# Nanobody variants against small archaeal modifier protein 2

The binder covers a largely hydrophobic stretch of strands, their neighbouring loops and the C-terminal tail of small archaeal modifier protein 2 from Pyrococcus furiosus.

Target sequence: MKMIKVKVIGRNIEKEIEWREGMKVRDILRAVGFNTESAIAKVNGKVVLEDDEVKDGDFVEVIPVVSGG

Starting nanobody: QVQLQESGGGLVQPGGSLRLSCAASGFSDDDHDDYWVRQAPEKGLEWVSVIEWYDGSIYYADSVKGRFTVSRDNAKNTLYLQMNSLKPEDAAQYYCAKDKYEDGILSALVRGQGTQVTVSS

Backbone model:
Amino acid sequence: MKMIKVKVIGRNIEKEIEWREGMKVRDILRAVGFNTESAIAKVNGKVVLEDDEVKDGDFVEVIPVVSGG
Amino acid sequence: QVQLQESGGGLVQPGGSLRLSCAASGFSDDDHDDYWVRQAPEKGLEWVSVIEWYDGSIYYADSVKGRFTVSRDNAKNTLYLQMNSLKPEDAAQYYCAKDKYEDGILSALVRGQGTQVTVSS
């Protein structure tokens, strides 16, 4: 069983998502209610781009980006 | 009250250079990662660079390595992005961003209003 663990920073939401070959960071963002215009992601502690692939067993942190005013 | 203000954007020709600045105020400690992120029309946010607070390590997105240099002047609470050899694909709204903590726990990145970089064609 292939899974990715996803944590949404600041919202205390954690999910496990089934991993599939070719799955991208943008797919993870969508699955937790964000789009690529409102958050960035880290995979295993490293910042990543929306088109980067994720691997089986990765830990993904979704970090909302908010305006300061 | 935390505030970030980006400046230094403008119109340049391909191959040109710009230096962006990010003035920060209201941050009471220096354990924040410092980001530059950008957003092109109809595209998502793309991180460009990060300075990690722990050891000062600097990372760049592959698309800008060798062309962009980030630096920080702690005395002025100012983050800089020197952009050289600009390409049309670099055109975007550029934001600086810093970690936001609530009760000692990271809750989001806070960004300013941004500054527009346009590369002419």
């Amino acid at each position: 069983m292939k899974m990715i663990k996803v944590k949404v920073i600041g919202r205390n939401i954690e999910k496990e998502i089934e991993w599939r070959e070719g799955m991208k960071v943008r797919d993870i963002l969508r699955a937790v209610g964000f789009n690529t215009e409102s958050a960035i992601a880290k995979v295993n502690g490293k910042v990543v781009l929306e088109d980067d692939e994720v691997k089986d067993g990765d830990f993904v942190e979704v970090i909302p980006v908010v305006s300061g005013g | 009250q935390v505030q970030l203000q980006e400046s230094g954007g403008g119109l340049v020709q391909p191959g040109g250079s710009l230096r962006l600045s990010c003035a920060a105020s209201g941050f009471s400690d220096d354990d924040h990662d410092d980001y530059w992120v950008r957003q092109a029309p109809e595209k998502g946010l793309e991180w460009v660079s990060v300075i990690e607070w722990y050891d000062g390590s600097i990372y760049y997105a592959d698309s800008v390595k060798g062309r962009f240099t980030v630096s920080r002047d702690n005395a002025k609470n100012t983050l800089y992005l020197q952009m050289n050899s600009l390409k049309p694909e670099d055109a975007a709204q550029y934001y600086c961003a810093k970690d936001k903590y609530e009760d000692g726990i990271l809750s989001a990145l806070v960004r300013g209003q941004g500054t527009q970089v346009t590369v002419s064609s």

Numbering runs sequentially along each chain, without an antibody scheme, and residues belong to the binder unless labelled as the target's. All structures, and every gain, loss or tie in binding, are computed rather than measured.

At the start, Leu109 in CDR3 rests against target Ile40, Ile63 and Val65, while its backbone and that of framework Arg111 hydrogen-bond along the target's last strand and tail. Framework Leu45 meets target Thr36, Glu37 and Val65, Trp47 covers target Val47 to Leu49, and CDR1 Asp33 forms a salt bridge with target Lys42. Each variant is built on the best design so far, called the template.

## Variant 1

His32Tyr in CDR1 and Glu52Tyr in CDR2 replace residues with no stable target contact. The prediction for this pair: no change from the template, which stays. Tyr52 grazes target Lys42, Gly45 and Val47, and Tyr32 makes no lasting contact. Added contacts elsewhere, including Gln3 with target Gly69, bring no evident benefit.

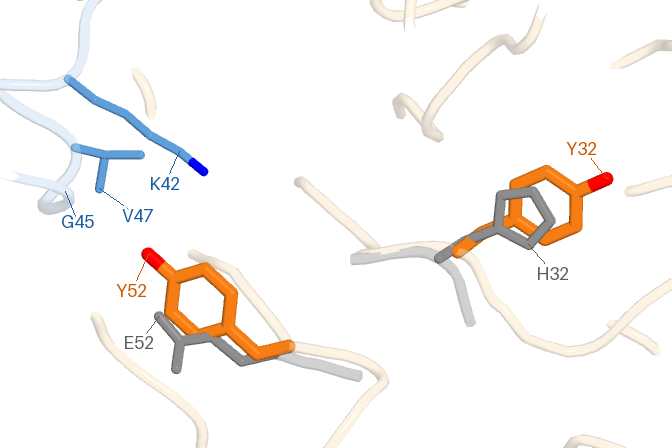
Glu52Tyr and His32Tyr, with old side chains gray, new ones orange, and target Lys42, Gly45 and Val47 blue. The close-ups each come from a single predicted structure, whose polar contacts are dashed; the description keeps to bonds found in a majority of the models.

## Variant 2

Glu52Tyr now comes with Ser28Thr in CDR1, another position off the interface. With these in place, predicted binding is stronger, and this becomes the template. Tyr52 brushes target Lys42, Gly45, Lys46 and Val47, while Thr28 stays clear. The contacts do not explain why this pairing fares better than the first.

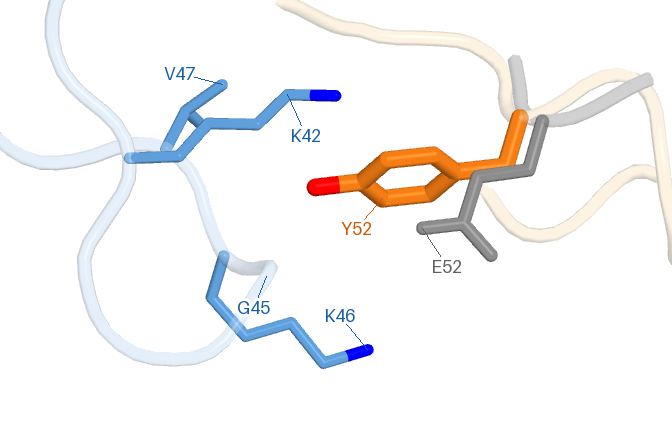
Glu52Tyr beside target Lys42, Gly45, Lys46 and Val47.

## Variant 3

The swaps are Lys100Leu, Asp103Gly and Ser107Val, all in CDR3. Of the old residues, only Ser107 reaches the target, lightly, at its Ile9, Gly10 and Pro64. For this set, computed binding is steady, and the template stands. Val107 keeps the same light contacts, while the Asp33 salt bridge is among those lost, at no apparent net cost.

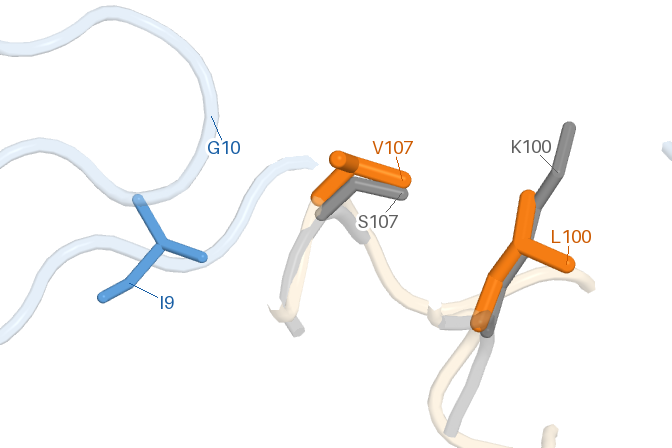
Ser107Val and Lys100Leu with target Ile9 and Gly10.

## Variant 4

Ser107Val, at the edge of the target's Gly10 loop, is paired with Tyr54Lys, at a noncontacting CDR2 position. The modelled effect on binding is favorable, and both swaps carry forward. Val107 now settles against target Gly10, although Tyr35 loses target Val47. Valine may cover the exposed glycine backbone better than serine, but it brings no net gain in variant 3, so neither swap earns sole credit.

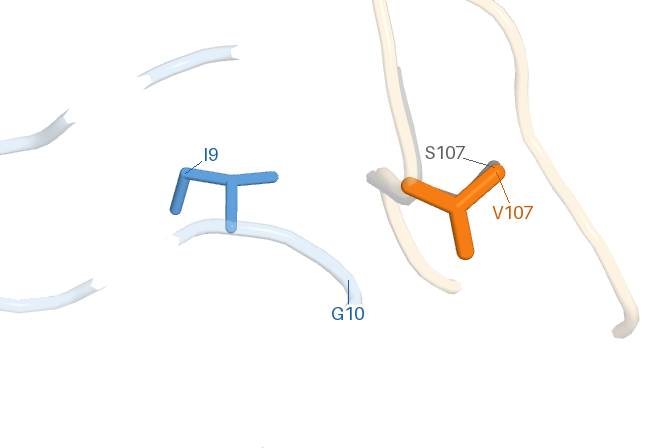
Ser107Val beside target Ile9 and Gly10.

## Variant 5

This variant combines Tyr52Leu, Leu106Gln, Ala108Tyr and Val110Tyr. Leu106 lies against target Ile9 and Ala108 against target Val66, while Tyr52 and Val110 skim the target's Lys42 region and tail, respectively. Here predicted binding worsens sharply, and the swaps are dropped. No reliable pose emerges. Crowding at 108 or polarity beside target Ile9 could contribute.

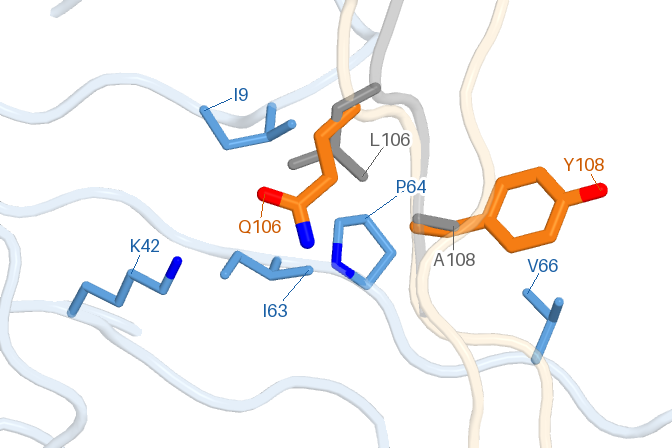
Ala108Tyr and Leu106Gln with target Ile9, Lys42, Ile63, Pro64 and Val66.

## Variant 6

His32Tyr, Lys100Leu and Glu102Asp alter noncontacting positions, and Leu106Tyr replaces the leucine on target Ile9. The prediction: a slight improvement, making this the template. Tyr106 keeps target Ile9, Leu100 grazes target Val66, and Ala108 regains target Pro64. Asp33 and Tyr35 lose their polar links to target Lys42, so extra nonpolar contact may narrowly outweigh those losses.

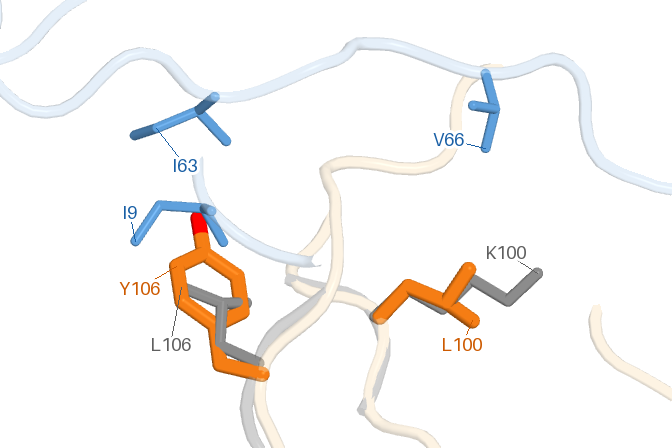
Leu106Tyr and Lys100Leu with target Ile9, Ile63 and Val66.

## Variant 7

Asp30Asn in CDR1 joins Asp99Thr and Ile105Glu in CDR3, and none of the old residues holds a target contact. With these in place, binding is predicted to be stronger, and all three enter the template. The new residues also stay off the target, so contacts offer no explanation. An effect on loop conformation is possible.

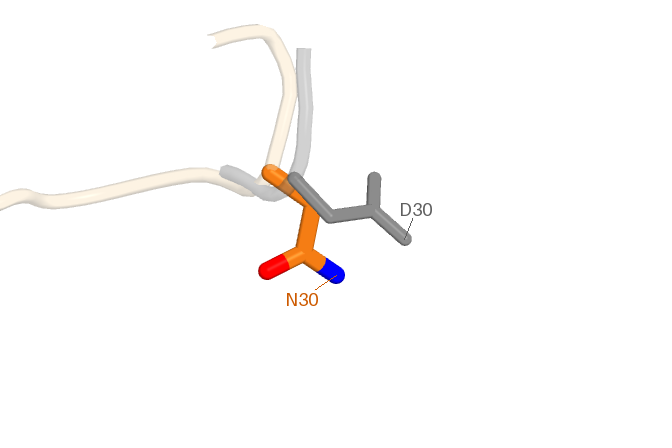
Asp30Asn, with no target residue near enough to draw.

## Variant 8

Thr99Asp and Asp103Gly, both off the interface, accompany Tyr106Leu and Ala108Gly. Tyr106 sits on target Ile9, and Ala108 on target Pro64 and Val66. For this combination, computed binding is far lower, and the template is kept. Leu106 retains target Ile9, but Gly108 only skims target Ile9, Ile63 and Pro64. Losing the alanine methyl may remove packing and loosen the loop, and a restored Asp33 salt bridge does not rescue the variant.

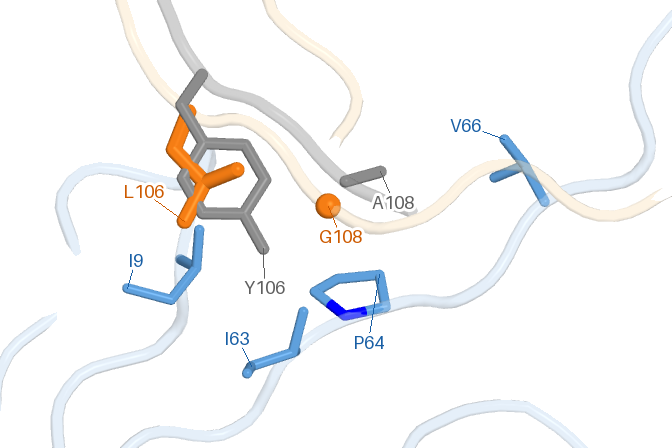
Ala108Gly and Tyr106Leu with target Ile9, Ile63, Pro64 and Val66.

## Variant 9

Tyr35Trp enlarges the CDR1 ring on target Ile40 and Val47, and Tyr52Glu removes a ring that by now leans on target Lys42. The predicted effect on binding is detrimental, so neither is kept. Trp35 holds the same partners, but Glu52 forms no lasting contact despite its complementary charge, and Trp47 loses target Val48 and Leu49. Either extra bulk at 35 or lost packing at 52 could be responsible.

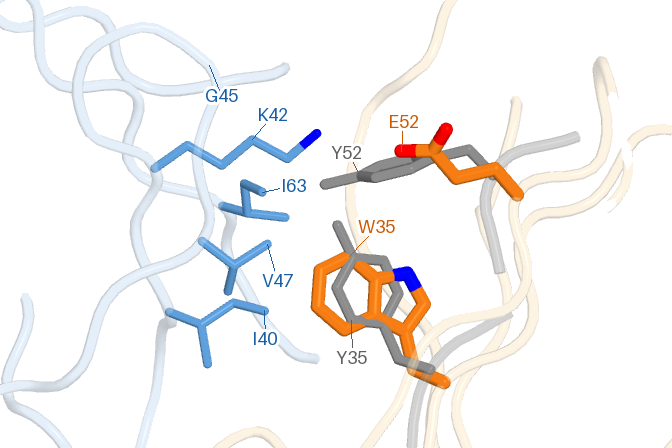
Tyr35Trp and Tyr52Glu with target Ile40, Lys42 and Val47.

## Variant 10

Tyr32His reverts a noncontacting residue, while Tyr106Leu and Ala108Gly change the side chains over target Ile9, Pro64 and Val66. In this case modelled binding worsens slightly, and the template stays. Leu106 still meets target Ile9, and Gly108 again makes only glancing contact. The milder loss suggests that these two swaps do not account for all of variant 8's decline.

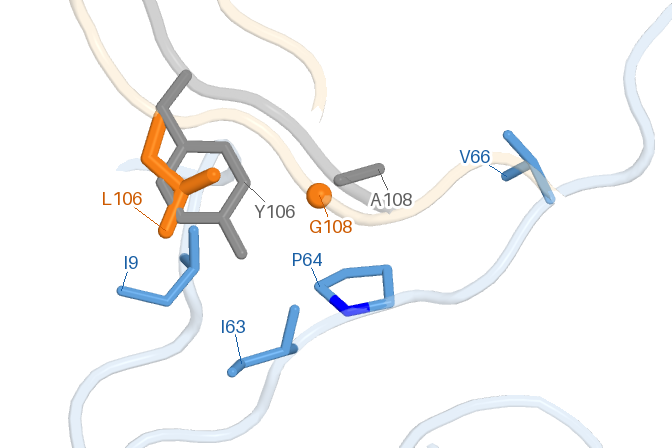
Ala108Gly and Tyr106Leu near target Ile9, Ile63, Pro64 and Val66.

## Variant 11

Val107Met changes the residue on target Gly10, and Leu109Asn changes the one nestled among target Ile40, Ile63 and Val65. The prediction: a large regression from the template, which is retained. The complex cannot be placed with confidence. A polar amide probably suits this hydrophobic patch poorly, though methionine may share the blame.

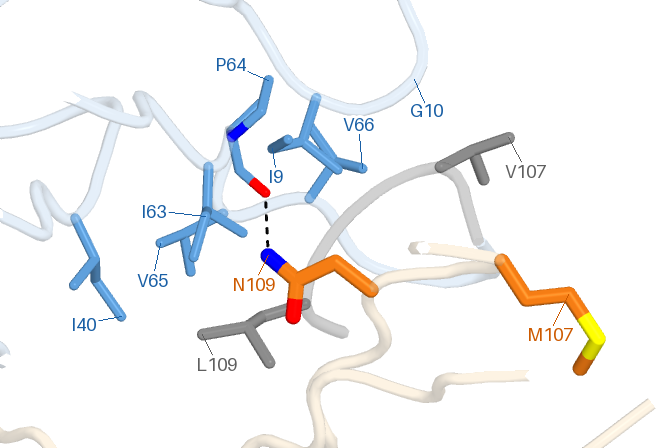
Leu109Asn and Val107Met with target Gly10, Ile40, Ile63 and Val65.

## Variant 12

Tyr35Val, Tyr52Gln and Tyr106Met remove the rings that cover target Ile40 and Val47, Lys42, and Ile9, respectively. With these in place, expected binding is much weaker, and the variant is set aside. Met106 reaches target Ile9, Lys42 and Ile63, but Val35 and Gln52 disengage. Trp47 trades target Val48 and Leu49 for Ile40, and Val107 leaves target Gly10, suggesting that the binder shifts without its aromatic supports.

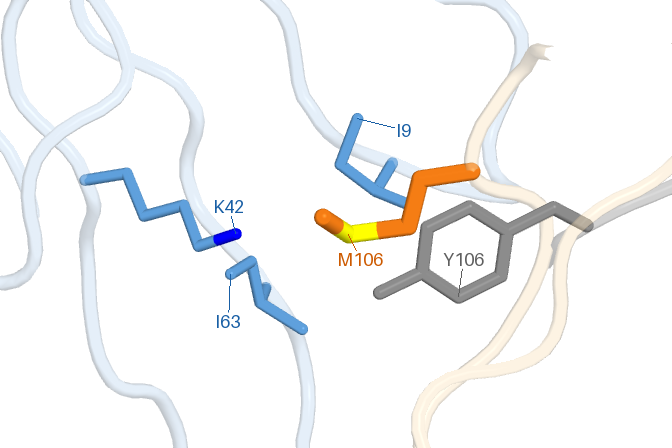
Tyr106Met with target Ile9, Lys42 and Ile63, the old binder overlaid on the new pose.

## Variant 13

Tyr32Arg, Lys54Tyr and Tyr101Leu fall outside the interface, while Tyr106Leu changes the contact with target Ile9. For these four, predicted binding is steady, and the template is unchanged. Leu106 touches target Ile9 and Ile63, the other three stay clear, and Arg111 loses target Ser67. Leucine appears to be an adequate hydrophobic substitute at 106.

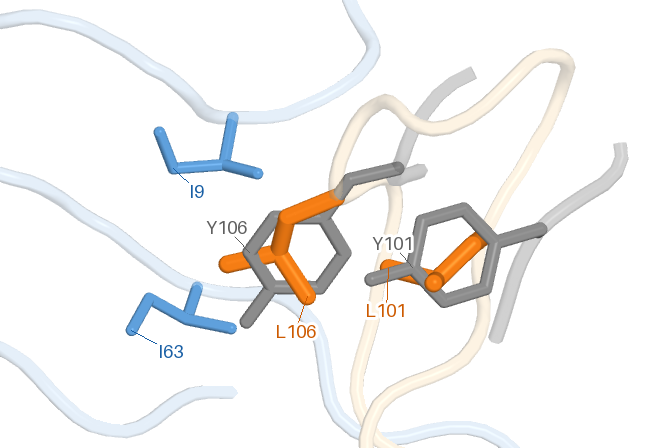
Tyr106Leu and Tyr101Leu with target Ile9 and Ile63.

## Variant 14

Lys54Ser and Asp103Gly, at noncontacting sites, join Tyr106Leu and Ala108Gly over target Ile9, Pro64 and Val66. The computed effect on binding is detrimental, and nothing carries forward. Leu106 keeps target Ile9, while Gly108 gives up close packing on target Pro64 and Val66. Since variant 13 tolerates Leu106, glycine at 108 is the likelier liability.

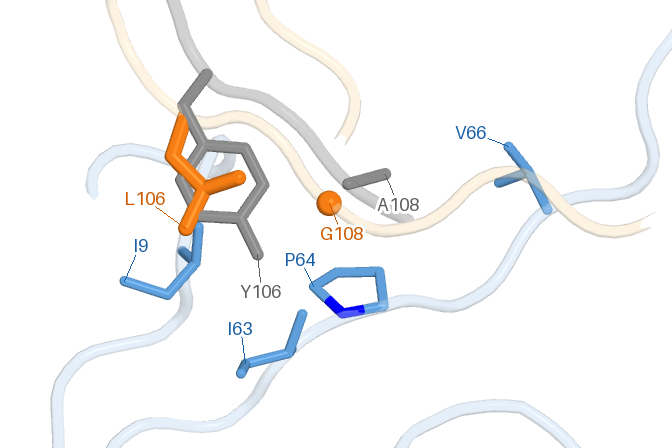
Ala108Gly and Tyr106Leu alongside target Ile9, Ile63, Pro64 and Val66.

## Variant 15

Asp31Lys, Lys54Ile and Asp102Arg alter charges with no stable target partner, and Tyr106Leu replaces the ring on target Ile9. Here predicted binding holds, and the template remains. Among the new residues only Leu106 touches the target, still at its Ile9, while Ala108 loses target Val66. Charge at these outlying positions seems to matter little overall.

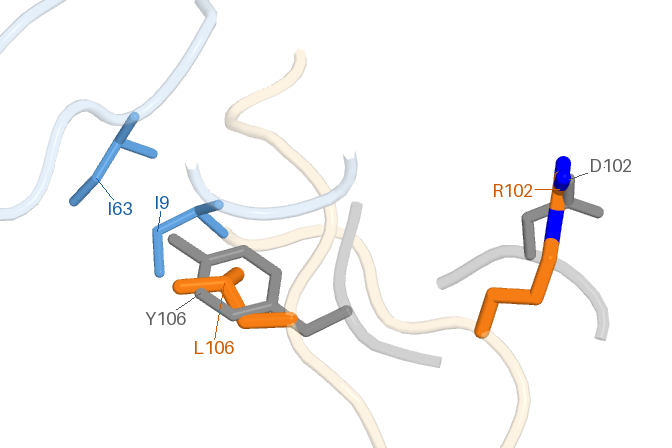
Tyr106Leu and Asp102Arg with target Ile9 and Ile63.

## Variant 16

Tyr106Leu, Ala108Thr and Leu109Ala alter the stretch covering target Ile9, Ile40 and Ile63 to Val66. The prediction: a steep regression, leaving the template as it is. Ala109 keeps target Val65 but loses target Ile40 and Ile63 and the backbone bond to target Pro64. Thr108 makes only faint contact, and Leu45 lets go of target Thr36 and Glu37. Alanine is probably too short to fill the patch, although its effect is not separated from threonine's.

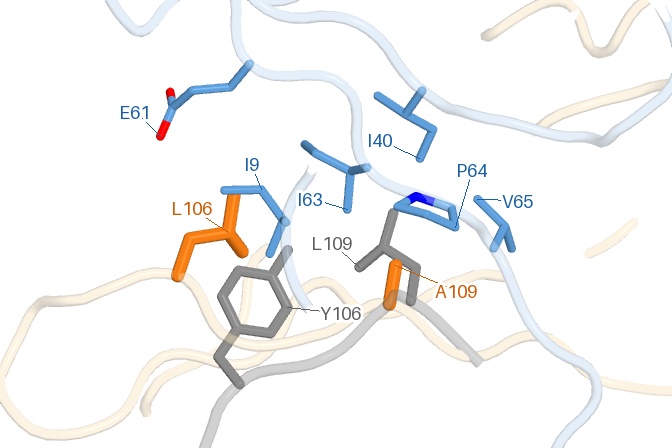
Leu109Ala and Tyr106Leu with target Ile9, Ile40, Ile63, Pro64 and Val65.

## Variant 17

Val107His, Leu109Met and Val110Trp replace, in order, the contact on target Gly10, the leucine in the hydrophobic patch and a light touch on the target's tail. With these in place, modelled binding is far weaker, and all are discarded. Trp110 lies along target Val66 to Gly68, but Met109 misses target Ile63 and His107 leaves target Gly10. Tyr106 and Ala108 also lose their packing, so the larger side chains may unseat CDR3.

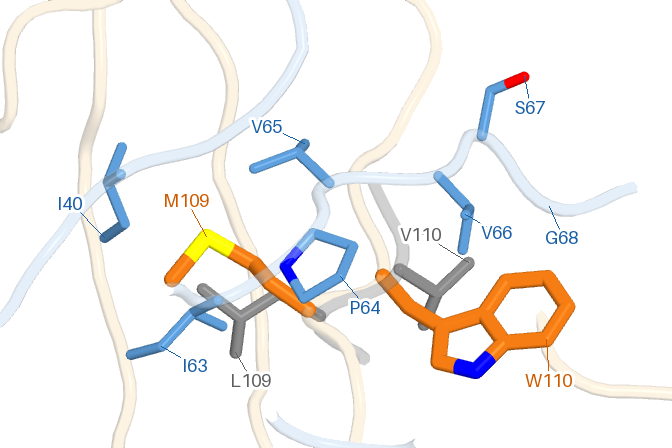
Leu109Met and Val110Trp with target Ile40 and Ile63 to Gly68.

## Variant 18

Thr99Asp, off the interface, accompanies Tyr106Leu and Ala108Gly, where the old residues cover target Ile9, Pro64 and Val66. For this trio, predicted binding is far lower, and the template stands. Gly108 again sits loosely, and Trp47 loses target Val48. Both Gly108 variants carrying Asp99 fare worse than those keeping Thr99, which hints at an indirect role for position 99.

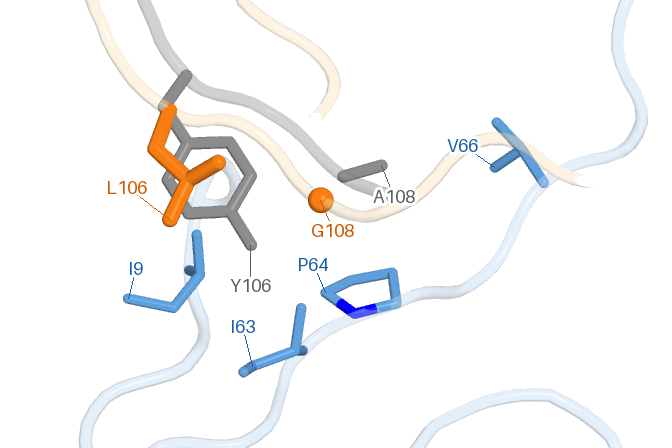
Ala108Gly and Tyr106Leu beside target Ile9, Ile63, Pro64 and Val66.

## Variant 19

Val107Tyr enlarges the residue on target Gly10, and Val110Ile extends the one skimming target Val66 to Gly68. The predicted effect on binding is strongly detrimental, and neither is adopted. Yet Tyr107 keeps target Gly10 and adds packing and hydrogen bonds with target Arg11, while Ile110 presses on target Val66 and Gly68. Trp47 loses target Val48, but the contacts hardly explain so large a drop. Strain from added bulk is one possibility.

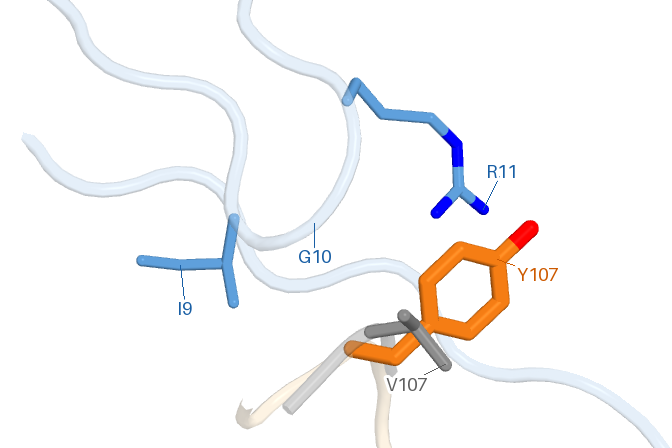
Val107Tyr with target Ile9, Gly10 and Arg11.

## What the target wants from a binder

The best design overall is variant 7, predicted to bind far better than the start. It carries Ser28Thr, Asp30Asn, His32Tyr, Glu52Tyr, Tyr54Lys, Asp99Thr, Lys100Leu, Glu102Asp, Ile105Glu, Leu106Tyr and Ser107Val.

Final sequence: QVQLQESGGGLVQPGGSLRLSCAASGFTDNDYDDYWVRQAPEKGLEWVSVIYWKDGSIYYADSVKGRFTVSRDNAKNTLYLQMNSLKPEDAAQYYCAKTLYDDGEYVALVRGQGTQVTVSS

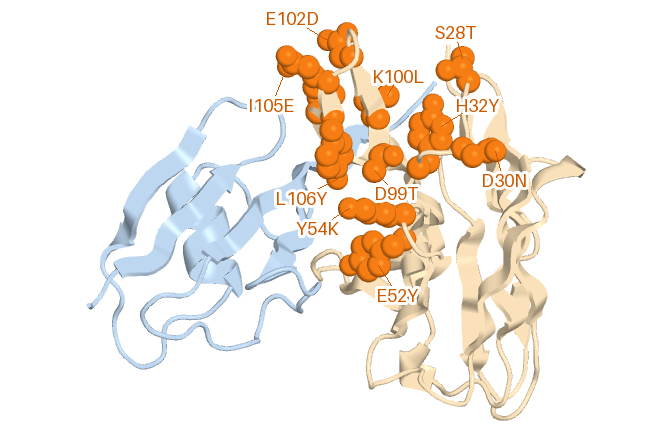
The final complex, with the target pale blue, the binder pale orange and side chains that differ from the start as orange spheres.

The predictions favor a hydrophobic interface aligned by backbone hydrogen bonds. Leucine at 109 covers target Ile40, Ile63 and Val65 and, with Arg111, pairs with the target's C-terminal backbone. Compact nonpolar neighbours suit it: alanine at 108 and valines at 107 and 110. Position 106 accepts tyrosine or leucine against target Ile9. Tyrosines at 35 and 52 cover target Ile40, Val47 and Lys42, and framework Leu45 and Trp47, never swapped, complete the surface. Threonine looks preferable to aspartate at 99, while the salt bridge to target Lys42 appears dispensable.

Because swaps come in groups, individual assignments remain inferences. The predictions disfavor designs that replace Leu109 with a shorter, polar or more flexible residue, put glycine or a larger residue at 108, enlarge 107 and 110 together, or replace both Tyr35 and Tyr52. They favor keeping CDR3 closely seated over adding contacts at its edges.